Student: The target is a cupin type-2 domain-containing protein from unclassified Candidatus Rokubacteria.

Target sequence: MADKRVFLEAEVPFTPMAWGQTKVLVGTTPGGGADRLYVAITEYLPRMGHAMHSHAEDDEIMVIVSGKGYTLSDGVRQDLGPGTVVHIPAGCAHENVPVGDTPLRAIIIKAKLGTLGPEPPQGGSR

Starting minibinder: MSKSKIIIAILDKNGKLIKMIESETDEKEQPEDVVEKLKKEYKDLLDNEKAKLYVRYEVGDKVYALIIYNEDGKLKANVYELPKIKY

Computed backbone of the complex, before any changes:
């Protein structure tokens, strides 16, 4: 097992997407025993288009690092700026729209909650 | 009479957005032909400065995303047809 628990995100190259670019930092393999979390840095490019999307199995958290924009979910617009935290529940359709001429840069965190088993009746769970 | 629209985001080698370009044309070219034209027009940026072009190409009722970049000394492109969304 490669020991890459500590690294600089700046050394990880972006992968191009139709709407911008993303780089996966943690959680690249589905079904691996250690892959319960997904962490990425994502940049939404201005005017490249955006589509409503959802993650049926995952809750998503976005932490905005830089840029300005808004999220659009269930017809509700909410402004995004540095330091904004967004929780997008599993199955909730949303889209993120940068505003102005700069990318909207965010840390994306997802948890694969469908891998948790049933809780015992007497056990506490978290 | 309908025009095709091209939006180009130019990113530097470090992934920083440095310029946005928007244009229209009467031509209804295949996305592959648009890619080849852009490779030629932006050859110095792509080859020498390792810039990446993120392109939204709207033609007729279709929308394409074209991503043009240098990989291992060769110019490459990813072409995606985006879902048709009517407002």
């Amino acid at each position: 097992m490669a020991d890459k628990r500590v690294f600089l995100e700046a050394e990880v190259p972006f992968t191009p997407m139709a709407w911008g670019q993303t780089k996966v930092l943690v959680g690249t393999t589905p079904g691996g025993g250690a892959d319960r979390l997904y962490v990425a840095i994502t940049e939404y490019l201005p005017r490249m288009g955006h589509a409503m999307h959802s993650h049926a199995e995952d809750d998503e958290i976005m932490v905005i690092v830089s840029g300005k924009g808004y999220t659009l979910s269930d017809g509700v617009r909410q402004d995004l700026g540095p330091g904004t935290v967004v929780h997008i529940p599993a199955g909730c359709a949303h889209e993120n729209v940068p505003v102005g001429d700069t990318p909207l840069r965010a840390i994306i965190i997802k948890a694969k909650l469908g891998t948790l088993g049933p809780e015992p009746p007497q056990g506490g769970s978290r | 009479m309908s025009k095709s629209k091209i939006i180009i985001a130019i990113l530097d080698k470090n992934g920083k957005l440095i310029k946005m370009i928007e244009s229209e044309t009467d031509e209804k070219e295949q996305p592959e032909d648009v890619v080849e034209k852009l490779k030629k027009e932006y050859k110095d940026l792509l080859d020498n400065e390792k810039a990446k072009l993120y392109v939204r190409y709207e033609v007729g009722d279709k929308v394409y995303a074209l991503i043009i970049y240098n990989e291992d000394g060769k110019l490459k492109a990813n072409v995606y047809e985006l879902p048709k969304i009517k407002y």

All structures and binding outcomes here are computed rather than measured.

The first variant is I67->F/I85->V. Binder I67, on strand 4, rests against target P16 and M17, while I85, in a loop, grazes target A51. Is it predicted to be a poorer binder than the start?

Tutor: Yes, poorer, with no reliable bound arrangement. Phenylalanine may fit badly against target P16, but either substitution could be responsible. The start remains the baseline.

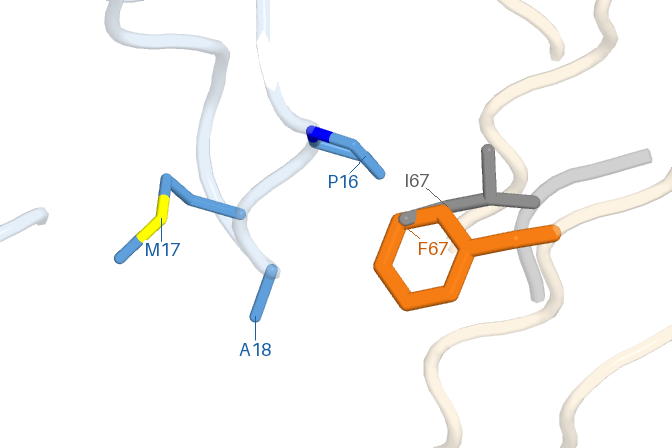
I67->F beside target P16, M17 and A18, with the old side chain gray, the new one orange and target residues blue. Dashes in these pictures mark polar contacts in a single prediction; the discussion ignores those that don't recur across predictions.

Student: Binder I8, on strand 1, only brushes target M48. Is binding impaired by I8->V/I67->M, which again alters the contact with target P16 and M17?

Tutor: Yes, predicted binding is severely impaired, and the binder cannot be placed with confidence. Isoleucine's compact, branched shape may matter at one or both positions.

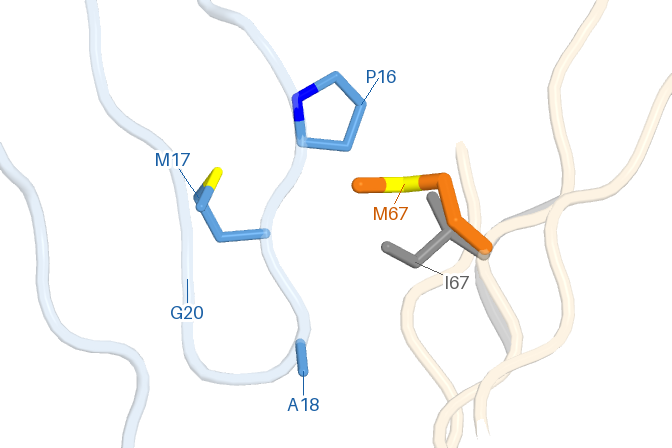
I67->M, overlaid on the earlier design's pose, near target P16, M17, A18 and G20.

Student: Binder E22, on strand 2, forms a salt bridge with target R47, and Y80, on strand 5, grazes target A18. Is binding lower or higher after E22->D/Y80->F?

Tutor: Higher in the prediction, so this becomes the baseline. The shorter D22 keeps the salt bridge, F80 has no stable contact, and binder I85 settles against target A51. These contacts don't reveal which substitution helps.

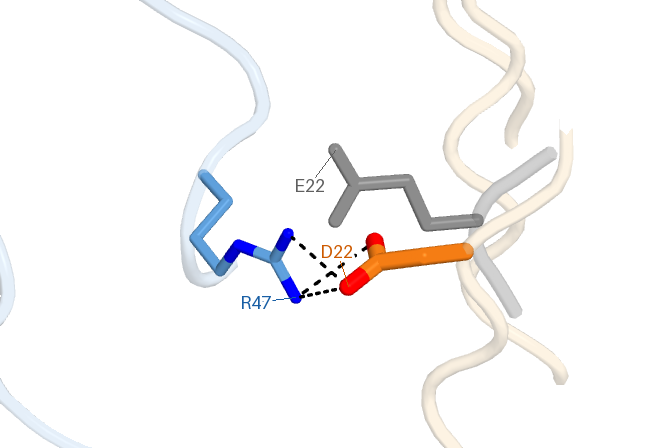
E22->D beside target R47.

Student: On binder strand 3, Y54 touches target P16 and L45 and hydrogen-bonds to Q21. Binder R56 lies against target M48 and hydrogen-bonds to its backbone. Is the Y54->F/R56->Q variant a poorer binder than the baseline?

Tutor: Yes, it is predicted to be poorer. F54 meets target P16, G20, Q21 and L45, and Q56 still touches target M48, but both hydrogen bonds vanish, as does one from binder G15's backbone to target Q21. Losing these polar anchors together may loosen the interface.

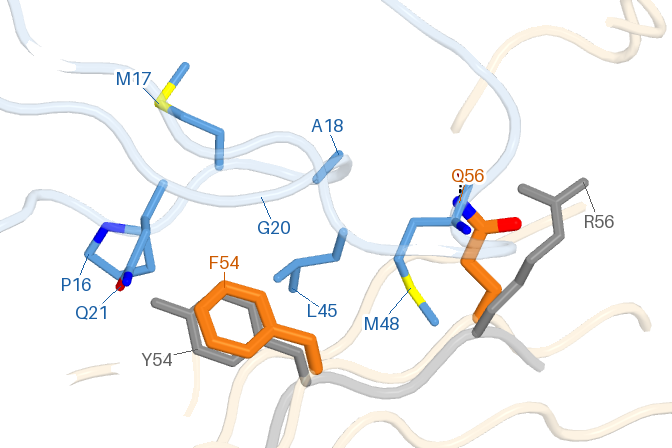
Y54->F/R56->Q among target P16, G20, Q21, L45 and M48.

Student: In the baseline, binder I8 skims target M48 and I67 contacts target P16. Is binding impaired by I8->H/I67->Y?

Tutor: Yes, modelled binding is impaired. Y67 still reaches target P16, but H8 has no lasting contact. Binder I7 loses target M48, and I85 loses target H50 and A51, suggesting that one or both rings shift the binder's seating.

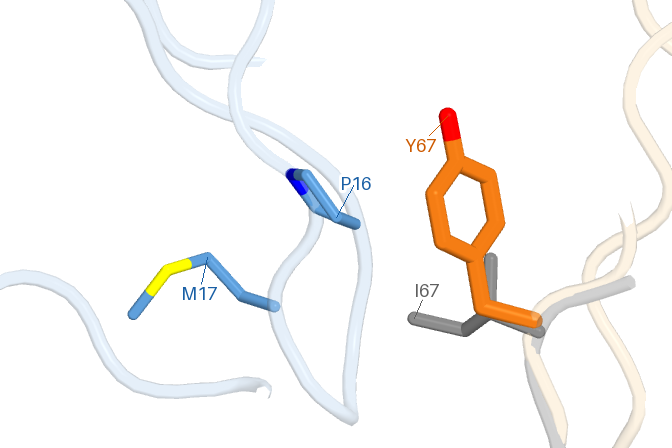
I67->Y next to target P16 and M17.

Student: Binder K52, on strand 3, has no persistent contact with the target. Is binding lower or higher after K52->R?

Tutor: Predicted binding is higher, and R52 joins the baseline. It lies against target P16, perhaps because its flat guanidinium group suits the proline ring. Binder I67 gains target M17 and F80 gains target A18, although M20 loses target P46 and I85 loses target A51.

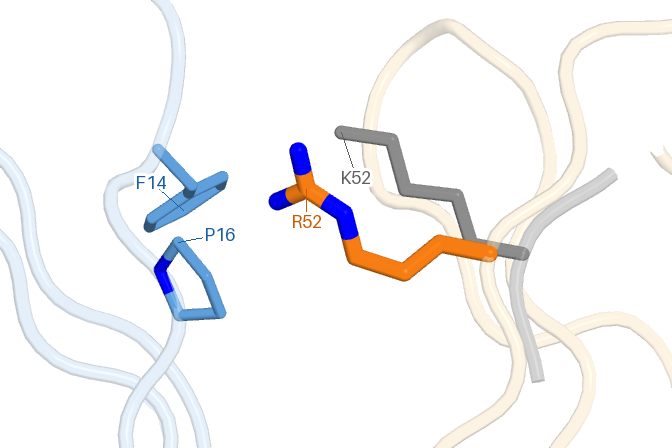
K52->R with target F14 and P16.

Student: Next is A9->L/L11->V/K28->N/Y54->F. On binder strand 1, A9 grazes target M48 and L11 touches target L45. Binder K28, in a loop, makes no stable contact, and Y54 meets target P16, G20 and L45 while hydrogen-bonding to Q21. Is this variant a poorer binder?

Tutor: No, it is predicted to be better, and all four substitutions carry forward. L9 spans target L45, P46 and M48. F54 gives up the hydrogen bond but adds target M48, while V11 only skims target Q21 and L45, and N28 stays uninvolved. Fuller coverage of this hydrophobic patch is a plausible cause, though no substitution is isolated.

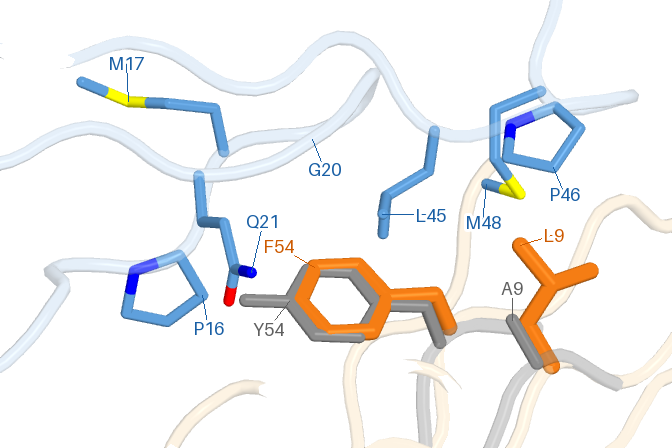
Y54->F and A9->L among target P16, Q21, L45, P46 and M48.

Student: Binder I7, on strand 1, now leans on target R47, and I67 on target P16. Is binding impaired by I7->L/I67->E?

Tutor: Yes, computed binding is impaired. Both contacts persist, and E67 even hydrogen-bonds to target M17's backbone. However, binder R52 loses a hydrogen bond to target F14's backbone, L9 loses target P46, and F54 loses target G20. One new bond may not repay the cost of putting a charge against nonpolar residues.

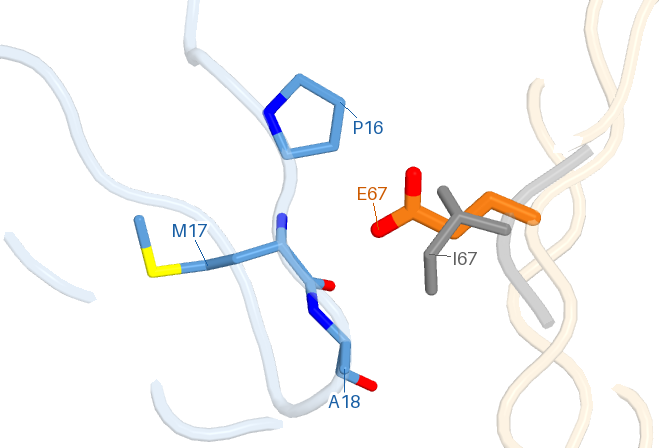
I67->E beside target P16, M17 and A18.

Student: Binder L9 and F54 cover the patch around target L45 and M48, and L17, in a binder loop, touches target P46 and P103. Is binding lower or higher after L9->I/L17->V/F54->T?

Tutor: Lower, by prediction. I9 and T54 keep target L45 and M48, but I9 misses target P46 and T54 misses target P16 and G20. V17 merely brushes target L45 and P103. These side chains, all branched near the backbone, probably lack the reach to cover the surface.

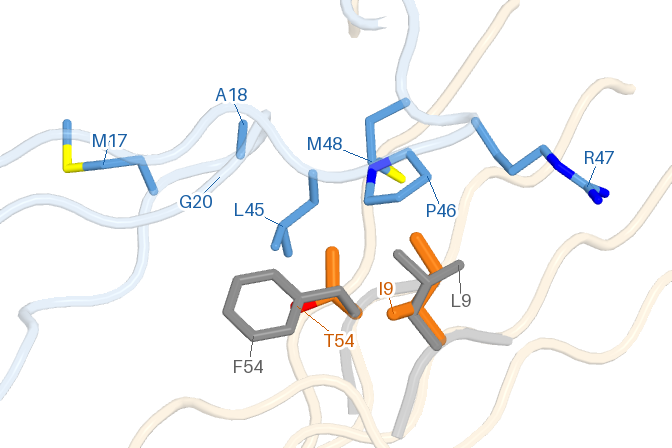
F54->T and L9->I near target G20, L45, P46 and M48.

Student: L9->I/L17->Y replaces the same two binder leucines, which share target P46. Is this variant a poorer binder than the baseline?

Tutor: Yes, it is expected to be much poorer. I9 retains only target M48. Y17 keeps target P46 and P103 and adds a hydrogen bond to D101's backbone. Thinner packing at binder position 9 may contribute, but the contacts don't fully explain so large a drop.

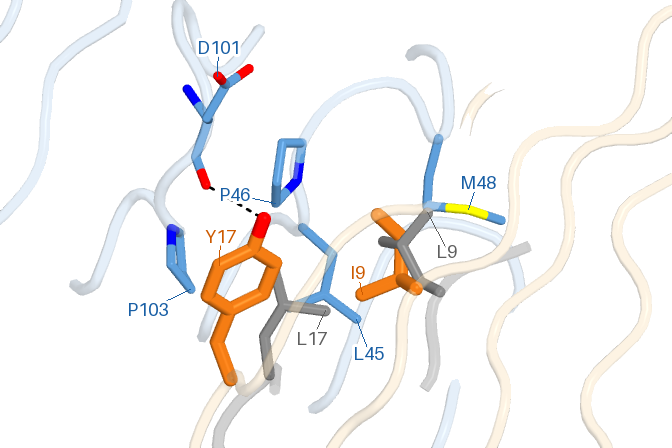
L17->Y and L9->I with target L45, P46, M48, D101 and P103.

Student: Binder R52 bonds to target F14's backbone and rests on P16, while binder F80 touches target A18. Is binding impaired by R52->L/F80->M?

Tutor: Yes, it is impaired in the prediction. M80 still meets target A18, but L52 makes no lasting contact. Leucine lacks arginine's length and hydrogen-bond donors, a likely cause, although M80 could also contribute.

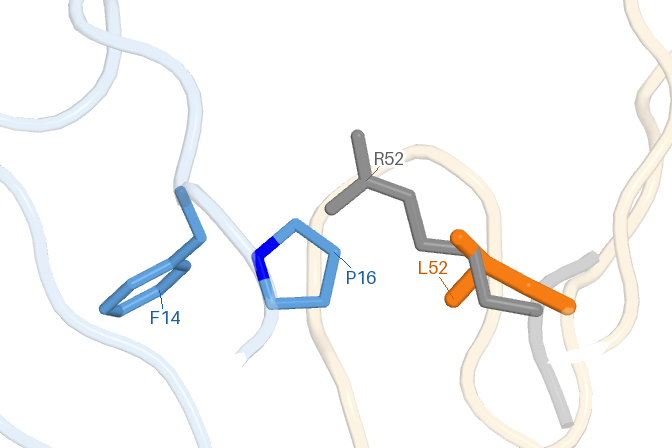
R52->L near target F14 and P16.

Student: Binder R56 holds target M48 through packing and a bond to its backbone. Is binding lower or higher after R56->E alone?

Tutor: Predicted binding is far lower, and no dependable pose emerges. This isolates binder position 56. Glutamate is shorter, reverses the charge and cannot donate a hydrogen bond to a backbone carbonyl, so it probably removes an important anchor.

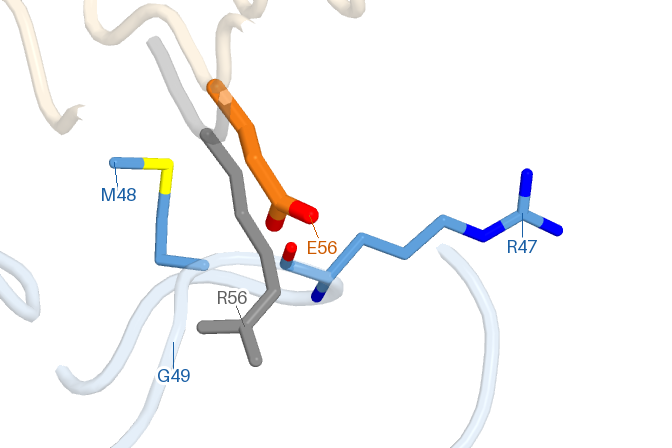
R56->E beside target R47, M48 and G49.

Student: Binder M20, on strand 2, touches target P46 and D101, and Y87, in a binder loop, touches target G49, H50 and V97. Binder I67 and F80 meet target P16 and A18, respectively. Is M20->I/I67->R/F80->W/Y87->R a poorer binder?

Tutor: Yes, poorer as modelled. I20 adds target R47, and R67 and W80 keep their partners, but R87 loses the tyrosine's packing and sits near target R77. Binder R52 also loses its bond to target F14, and F54 loses target G20 and M48. Charge repulsion and reduced packing may both count.

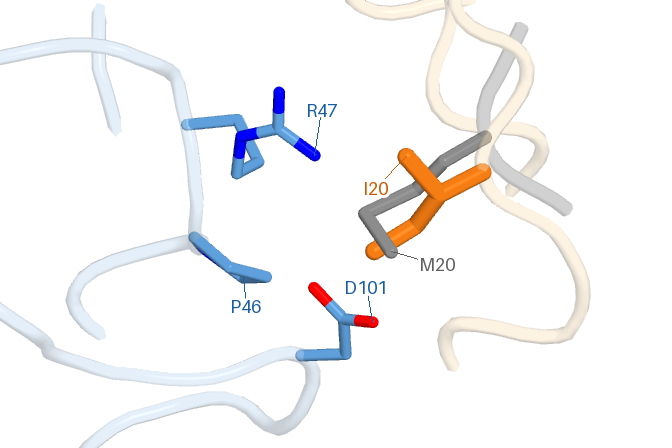
M20->I with target P46, R47 and D101.

Student: Binder I7 contacts target R47, M20 contacts target P46 and D101, and K39, on the binder's helix, has no regular target partner. Is binding impaired by I7->V/M20->I/K39->M?

Tutor: Not at all; predicted binding is enhanced, making this the baseline. V7 keeps target R47, I20 keeps only target D101, and M39 remains unengaged. The contacts don't explain the gain. Valine and isoleucine suit strands, so an effect on the binder's own fold is possible.

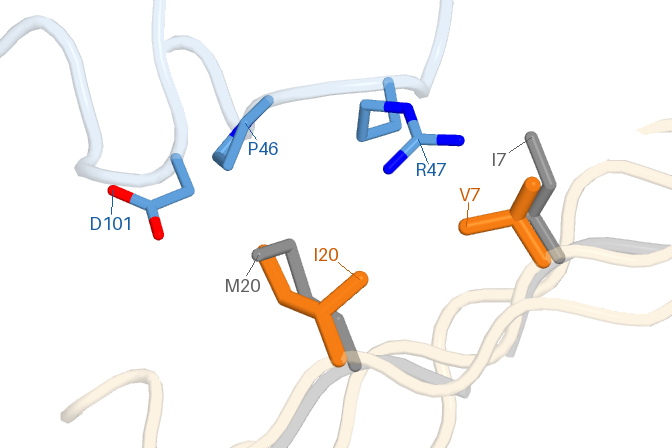
M20->I and I7->V near target P46, R47 and D101.

Student: Neither binder T25, on strand 2, nor Y69, on strand 4, touches the target consistently. Is binding lower or higher after T25->V/Y69->E?

Tutor: Computed binding is higher, and both substitutions are kept. V25 makes no stable contact, and E69 just grazes target P16. Binder I67 regains target M17, while R52 loses its bond to target F14. The benefit may be indirect.

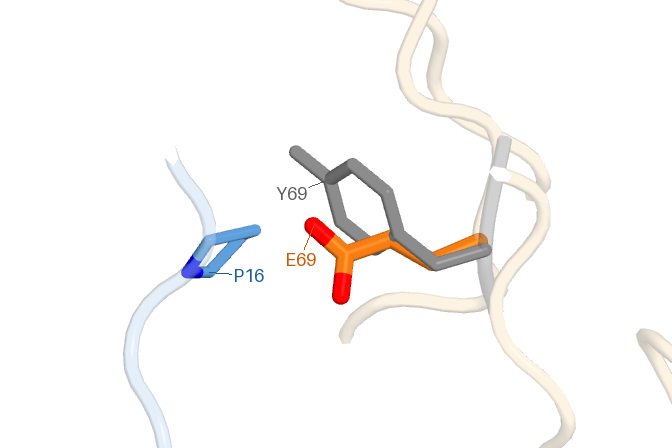
Y69->E beside target P16.

Student: Binder L9 covers target L45, P46 and M48, D22 pairs with target R47, R56 holds target M48, and E69 skims target P16. Is L9->I/D22->F/R56->L/E69->Q a poorer binder than the baseline?

Tutor: Yes, far poorer in the prediction, with no trustworthy placement. F22 cannot form the salt bridge, nor can L56's side chain bond to the target backbone. Either loss could matter, and L9->I also appears in earlier setbacks.

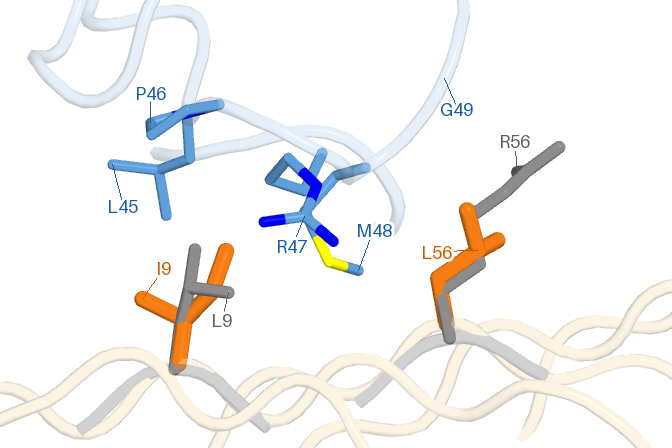
R56->L and L9->I, overlaid on the earlier design's pose, near target L45, P46, R47 and M48.

Student: Binder K16, in a loop, has no firm contact, whereas R56 grips target M48 and I67 meets target P16 and M17. Is binding impaired by K16->T/R56->Y/I67->L?

Tutor: Yes, modelled binding is greatly impaired, and the pose is too uncertain to read contacts from. Losing R56 is a reasonable suspect, though this variant also changes the shape at binder position 67.

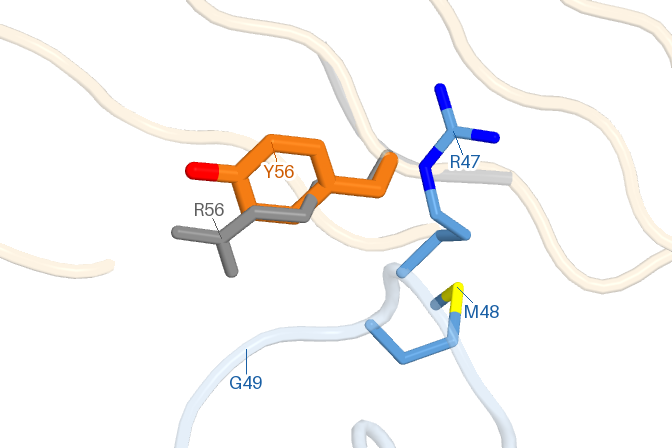
R56->Y, overlaid on the earlier design's pose, beside target R47, M48 and G49.

Student: Binder A65, on strand 4, sits against target A18. Is binding lower or higher after A65->E?

Tutor: It is predicted to be lower. E65 trades that packing for a hydrogen bond to target G49's backbone, while binder R56 loses its bond to target M48 and L9 loses target P46. The larger, charged side chain probably disturbs the neighboring anchor.

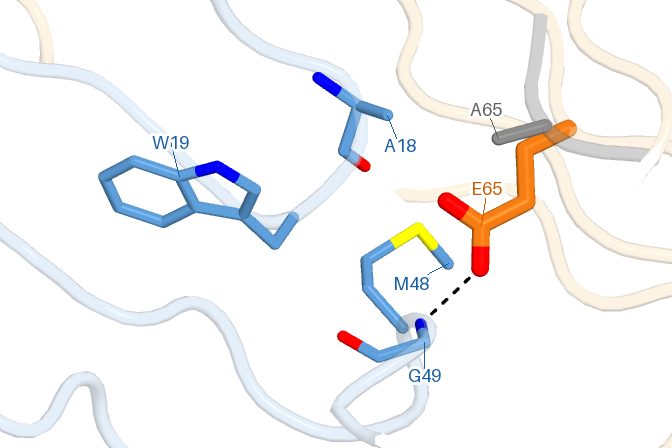
A65->E among target A18, W19, M48 and G49.

Student: Which design is best overall?

Tutor: The baseline reached with T25->V/Y69->E, which is predicted to bind far better than the start. It carries I7->V/A9->L/L11->V/M20->I/E22->D/T25->V/K28->N/K39->M/K52->R/Y54->F/Y69->E/Y80->F.

Final sequence: MSKSKIVILIVDKNGKLIKIIDSEVDENEQPEDVVEKLMKEYKDLLDNEKARLFVRYEVGDKVYALIIENEDGKLKANVFELPKIKY

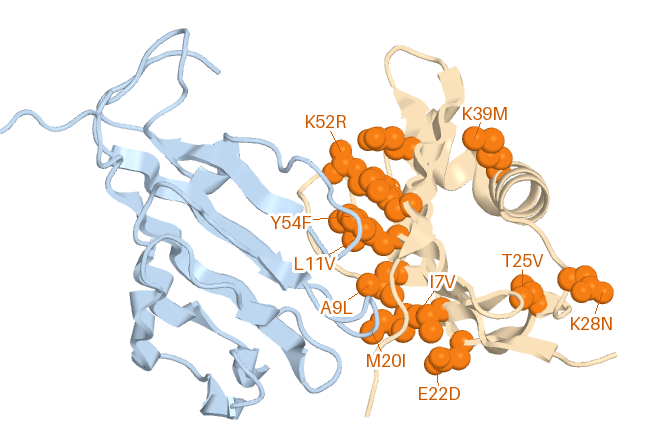
The final complex, with the target pale blue, the binder pale orange and side chains that differ from the start as orange spheres.

Student: What does this target want from a binder?

Tutor: The predictions favor a sheet that lays hydrophobic side chains against the target's loops. Binder L9 and F54 cover target L45 and M48, L17 meets target P46 and P103, and I67 fits target P16 and M17. The binder's small A65 and aromatic F80 share target A18.

Around that packing, they favor binder arginines at 56, bonding to target M48's backbone, and at 52, against target P16. Single substitutions support both. The best design also keeps an acidic residue at 22 opposite target R47, G15's backbone bond to target Q21, and Y87 against target H50.

They disfavor replacing binder R56 or putting glutamate at 65. With less certainty, since the substitutions come in groups, they also disfavor replacing I67, putting isoleucine at 9, shrinking 17 and 54, or bringing a positive charge near target R77. A new hydrogen bond is no guarantee of better predicted binding when existing packing or anchors are lost along the way.